User: The target is a quercetin dioxygenase-like cupin family protein from Actinomycetes.

Target sequence: MLLPLAQAYHLPLDELVGAPATGDPRIHPRPVARDGVTWVPLSRTPGGPNAFKQILPVPATVPERLEQRTHEGHEWIYVLTGRLRLALGDQDFQLHAGEAAEFDTRTPHGMANVGSQPLELLIIFGLHGERVHMRARTK

Starting minibinder: MKTEEELYEEFIKEALELLKKGDKLGAEDDDIYYALQLFSLGEYPEIEFYDIYDKSEEVFEEFLEERNQ

Computed backbone of the complex, before any changes:
Amino acid sequence: MLLPLAQAYHLPLDELVGAPATGDPRIHPRPVARDGVTWVPLSRTPGGPNAFKQILPVPATVPERLEQRTHEGHEWIYVLTGRLRLALGDQDFQLHAGEAAEFDTRTPHGMANVGSQPLELLIIFGLHGERVHMRARTK
Amino acid sequence: MKTEEELYEEFIKEALELLKKGDKLGAEDDDIYYALQLFSLGEYPEIEFYDIYDKSEEVFEEFLEERNQ
């Protein structure tokens, strides 16, 4: 599905007519392909939560070393489906659907799909040390 | 082949044009901001995701400040 990207490229805001009416909280999500990963913005309020869905396809190969990057901020990840490999500094974790991770993004980090199906993630991040509210169950 | 500075200068110019066009057409700020996210991510893969996202937030704030003057 390439039409939403083509529509955005030429600055035709009328291509967003399907968006909810004023005061309607619903978002009409639109995917954007970027370096083989699909990004789907899930928020549109400046200064609010930075929420995205990511879709990582099944890779042709799984590299032994995962590239790691840093940036200022804080990140929360929830696996919707598939199996995530999360590298944090010298540590390496695998997360399955229903599992979450939270970390300071100044720690070197990288992510990869290590499953046999597309990996779908919900990602929430803050660029200035913001933390996403998350409550652990007490059972 | 563009330098990083040329890429950012081009992005800022085009992003402000997008924002001003949306405003002139009467689109809501939330819809204009969403369009900016799509534009930033789709048109500028050469710039790291977090860097282009952070820059787009700066540009949107600049747009709002200019509109309110």

All structures and effects on binding here are a prediction model's presumably sensible guesses, not measurements. What does Glu43His do in the binder?

Model: It is predicted to be beneficial. Glu43, in a loop, rests against target Tyr9, whereas His43 makes a backbone hydrogen bond to target Arg34. The backbone of binder Ser40 also bonds to that arginine, and binder Tyr33 and Leu41 gain contacts with target Thr45 and Trp39, respectively. Better seating around the arginine may explain the gain. This mutant becomes the parent.

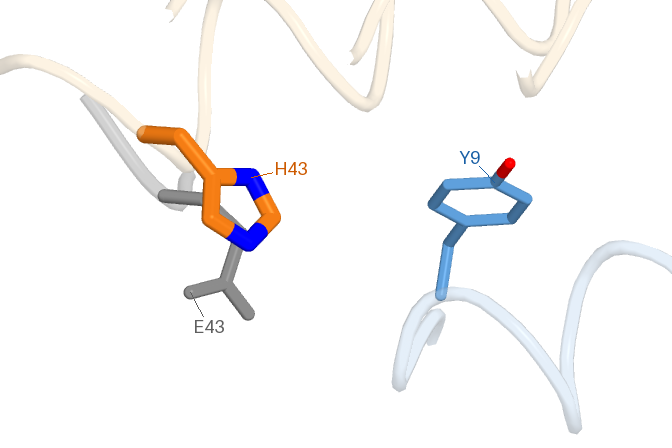
Glu43His beside target Tyr9, with the old side chain gray, the new one orange and the target blue. In every panel, a dashed line is a polar contact in that particular model; some don't hold up in repeat predictions, and the text doesn't count them.

User: What about Tyr34Leu with Asp54Asn?

Model: The pair is predicted to bind worse and is dropped. In helix 2, Tyr34 lies against target Ile27, Arg30, Pro41 and Arg44 and hydrogen-bonds to the backbone of Arg30 and Pro41. Leucine keeps only the packing with Pro41 and Arg44, and binder Gln37 loses its contacts too. Position 54, in helix 3, is scarcely engaged either way, so the missing tyrosine is the likelier cause, though it is not isolated.

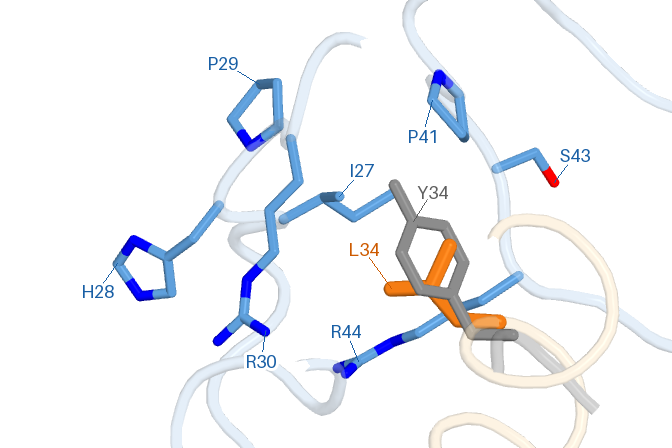
Tyr34Leu with target Ile27, Arg30, Pro41, Arg44 and their neighbors.

User: And Tyr53Asn?

Model: It is predicted to be neutral, so the parent stays. This helix 3 position keeps its hydrogen bond to target Asn50 and its contact with Phe125, but loses packing against Asn50, Phe52 and Leu127. Binder Leu41 now reaches target Phe52, which may compensate.

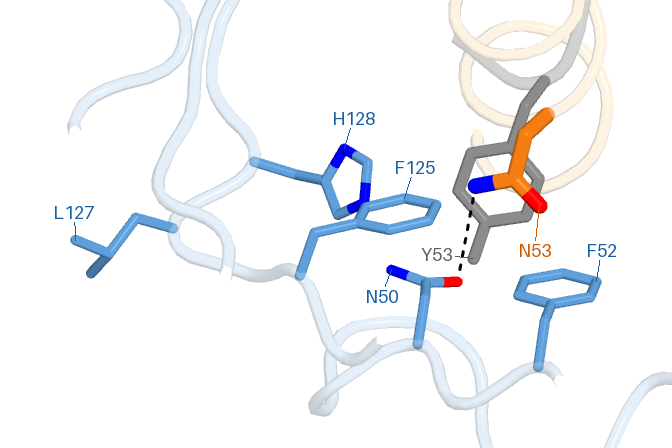
Tyr53Asn with target Asn50, Phe52, Phe125, Leu127 and His128.

User: How does Tyr33Leu fare?

Model: It underperforms in silico and is not kept. Tyr33, in helix 2, covers target Arg44, Thr45 and Pro46, while leucine misses Thr45. A broad ring probably suits this loop better than a small branched side chain.

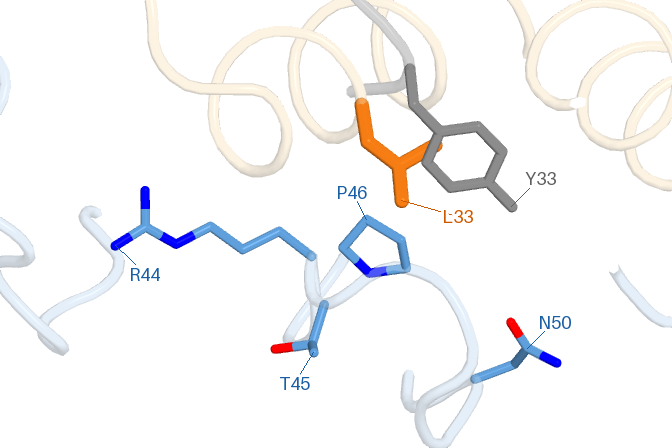
Tyr33Leu with target Arg44, Thr45, Pro46 and Asn50.

User: What happens with Leu18Ile plus Ala27Gly?

Model: Predicted affinity is lower, and both are dropped. Neither original residue has a steady target contact. Ile18, in helix 1, meets target Leu11 and Leu13, and Gly27, in a loop, grazes target Val17 and Gly18. Despite further new contacts nearby, binder Tyr34 loses its packing with target Arg30, as does binder Gln37 with target Pro41. That may be a poor trade, but neither substitution can be blamed alone.

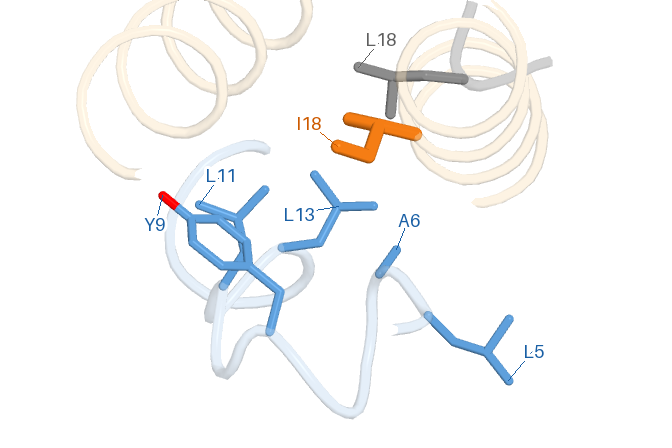
Leu18Ile with target Leu5, Ala6, Tyr9, Leu11 and Leu13.

User: And Asp30Pro together with Tyr33Trp?

Model: This mutant is predicted to bind better and becomes the parent. Both helix 2 positions keep their partners: target Arg44 for residue 30, and target Arg44, Thr45 and Pro46 for residue 33. The larger indole may cover that loop more fully, or proline may steady the start of the helix. This mutant alone cannot separate the two.

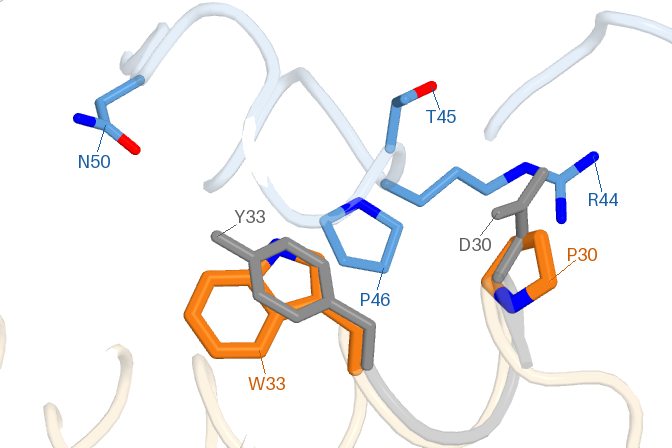
Tyr33Trp and Asp30Pro with target Arg44, Thr45, Pro46 and Asn50.

User: What does the reversal, Pro30Asp, do?

Model: Predicted affinity is about unchanged. Either residue lies against target Arg44, and binder Leu25 gains a contact with target Val17. Since tryptophan does as well without the proline, Tyr33Trp probably accounts for the previous gain. The parent keeps Pro30.

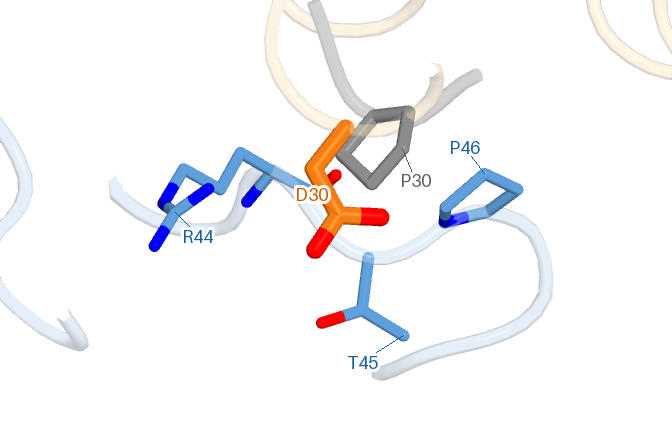
Pro30Asp with target Arg44, Thr45 and Pro46.

User: What about Phe60Tyr?

Model: It is predicted to destabilize the complex, so Phe60 stays. Both rings reach target Pro46 from helix 3, but contacts rearrange elsewhere, and binder Ser40 and His43 lose their backbone hydrogen bonds to target Arg34. The added hydroxyl may therefore exact its cost indirectly.

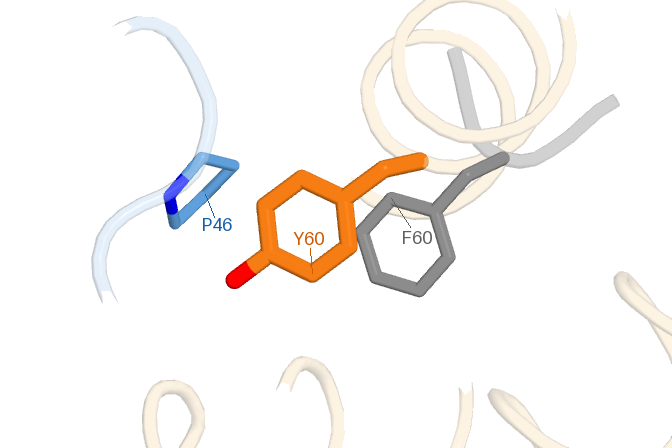
Phe60Tyr beside target Pro46.

User: And Leu18Met?

Model: It performs like the parent in silico and is not adopted. In this parent, Leu18 touches target Tyr9 and makes a backbone hydrogen bond to it. Methionine keeps only the packing, suggesting that the bond matters little.

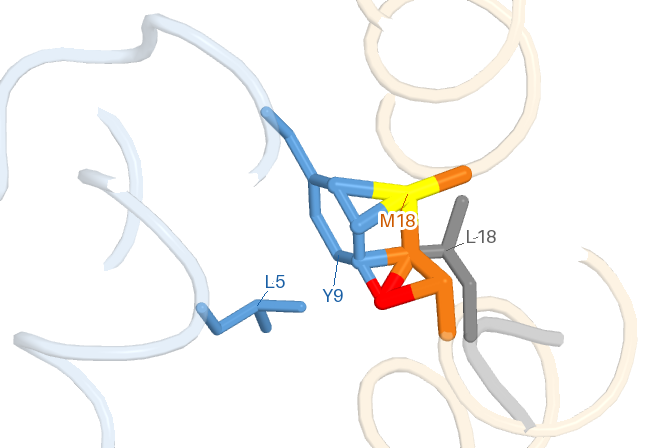
Leu18Met with target Leu5 and Tyr9.

User: How does Ser40Thr do?

Model: It is predicted to be strongly deleterious and is discarded. Ser40, in helix 2, bonds through its backbone to target Arg34, which threonine only brushes. The binder shifts: its Pro45 gains a backbone bond to that arginine, but His43 loses its own, and Phe49 leaves target Arg34 and Phe52. Threonine's beta branch, less comfortable in a helix, may disturb the local backbone.

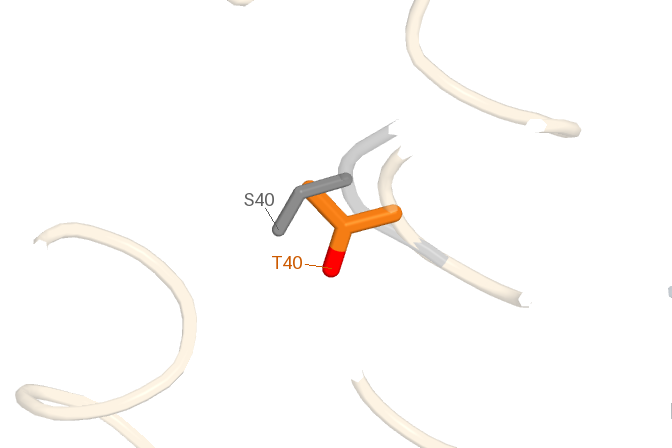
Ser40Thr, with no target residue close enough to be drawn.

User: What about Ile52Leu?

Model: Predicted affinity is higher, making this the new parent. Both residues only skim target Arg34 from helix 3, so the contacts do not explain the gain. Leucine's greater helix propensity is one possible reason.

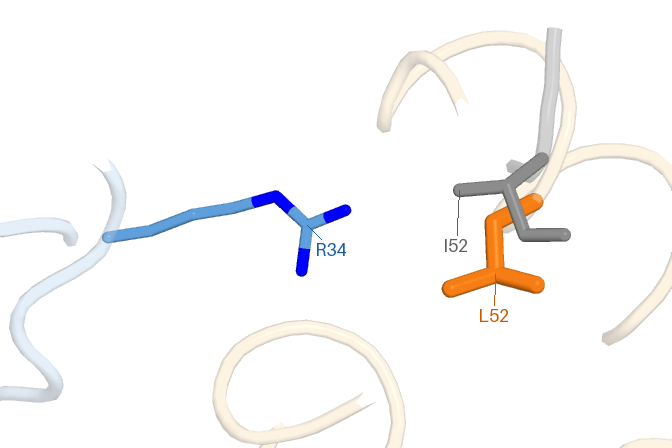
Ile52Leu beside target Arg34.

User: And Gly42Ala?

Model: The mutant is predicted to bind worse, so glycine stays. At the end of helix 2, Gly42 lightly touches target Val32 and Arg34, and alanine only Val32. Binder Ser40 and His43 lose their backbone bonds to target Arg34. Glycine may permit a turn that aims those backbone groups at the arginine.

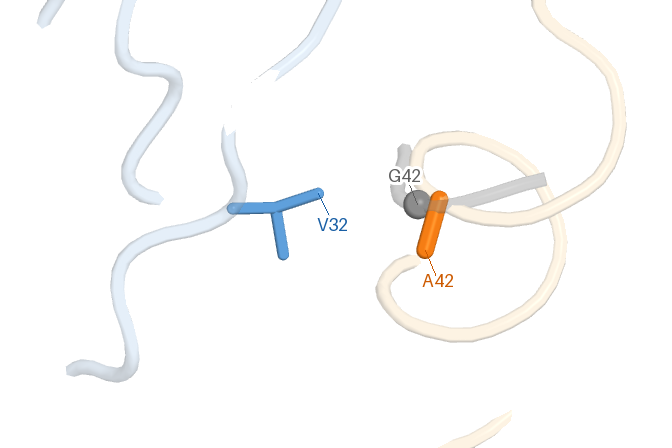
Gly42Ala beside target Val32.

User: What does Phe49Glu do?

Model: Predicted affinity is far lower, and the parent stands. Phe49, in helix 3, nestles against target Arg34, Trp39 and Phe52. The mutant cannot be placed reliably, so its contacts are unknown. Replacing a ring with a charge probably sacrifices hydrophobic packing on this largely aromatic patch.

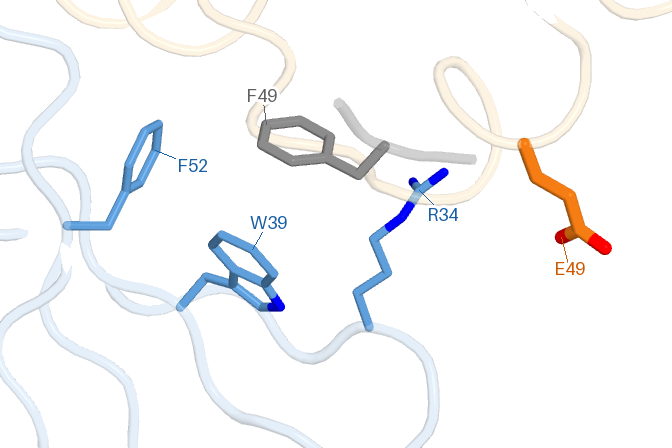
Phe49Glu laid onto the parent's pose, with target Arg34, Trp39 and Phe52.

User: How about Leu52Tyr?

Model: It is predicted to destabilize the complex greatly, so Leu52 remains. Tyrosine also just grazes target Arg34, but binder Tyr44 loses its backbone bond to that arginine, and binder Tyr53 loses contact with target Leu127. The bulky ring may crowd the binder's own structure.

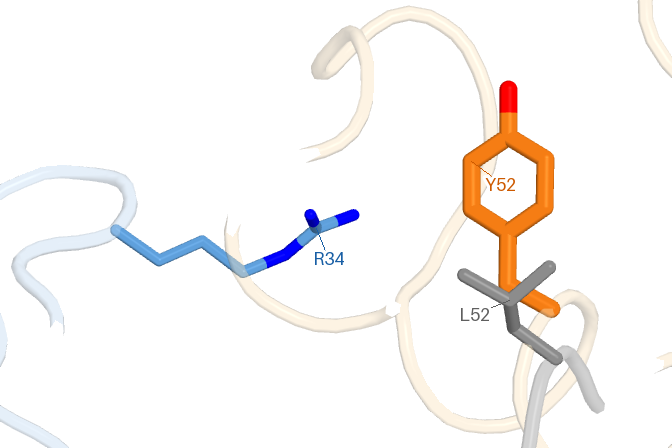
Leu52Tyr beside target Arg34.

User: And Tyr44Phe?

Model: It is predicted to be neutral and is not carried forward. This loop residue bonds to target Arg34 through its backbone with either ring, so the hydroxyl appears dispensable.

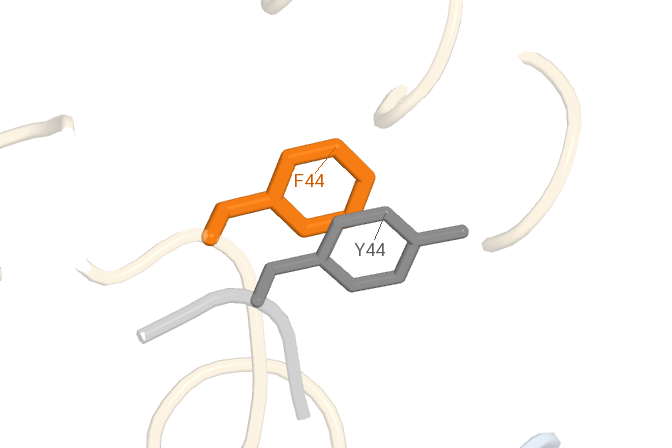
Tyr44Phe, with no target residue near enough to be shown.

User: What happens with Asp54Lys?

Model: The mutant is predicted to bind about as well, and Asp54 stays. In this parent, aspartate touches target Leu127 and hydrogen-bonds to His128. Lysine keeps only the Leu127 contact, while binder Leu18 and Lys21 lose touch with target Leu13. Tolerance of a charge reversal suggests that charge matters little here.

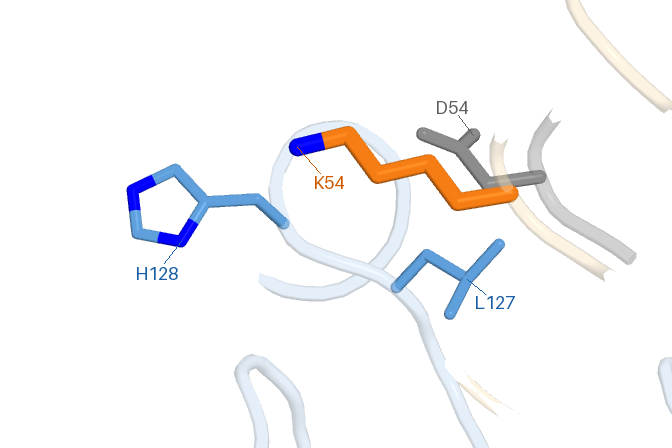
Asp54Lys with target Leu127 and His128.

User: And Leu38Ile?

Model: Predicted affinity is similar, leaving the parent unchanged. From helix 2, isoleucine still meets target Arg30, Val32 and Pro41, but misses Pro12. Binder Leu18 and Lys21 again lose target Leu13. The retained hydrophobic packing seems sufficient.

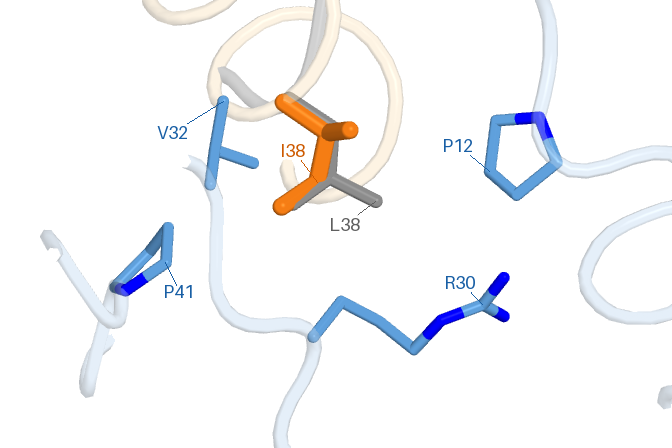
Leu38Ile with target Pro12, Arg30, Val32 and Pro41.

User: Which design is best overall, and what does this target want from a binder?

Model: The best carries Asp30Pro, Tyr33Trp, Glu43His and Ile52Leu. It is predicted to bind far better than the start, with a confidently modelled interface.

Final sequence: MKTEEELYEEFIKEALELLKKGDKLGAEDPDIWYALQLFSLGHYPEIEFYDLYDKSEEVFEEFLEERNQ

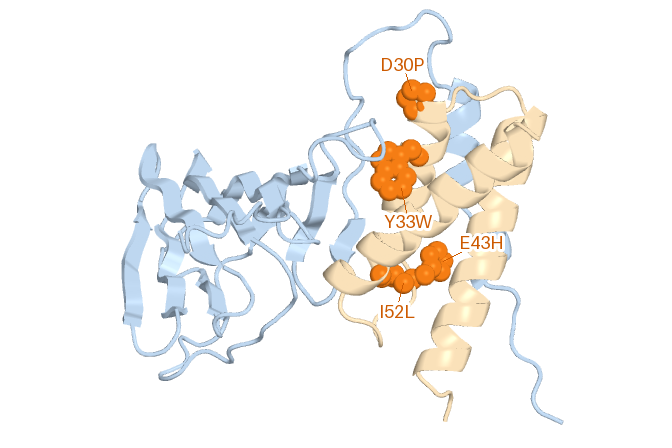
The final complex, with the target pale blue, the binder pale orange and side chains that differ from the start as orange spheres.

The predictions favor large aromatics on the binder's helices: Trp33 over target Arg44 to Pro46, Phe49 against target Trp39 and Phe52, and probably Tyr34, which both packs and hydrogen-bonds at target Arg30 and Pro41. They also favor holding target Arg34 with backbone hydrogen bonds from the end of helix 2 and the following loop, supported by binder Ser40, Gly42 and His43. Leucine is preferred at binder position 52. Binder Asp31 and Glu48 form salt bridges with target Arg44 and Arg69, and binder Tyr50 hydrogen-bonds to target Glu75, though none of these is tested by substitution.

Binder positions 30, 38, 44, 53 and 54 tolerate the single substitutions tried, and position 18 accepts methionine. The predictions disfavor leucine at 33, tyrosine at 60 and alanine at 42, and most strongly threonine at 40, glutamate at 49 and tyrosine at 52. Even a side chain that hardly meets the target can matter, probably by shaping the backbone around target Arg34.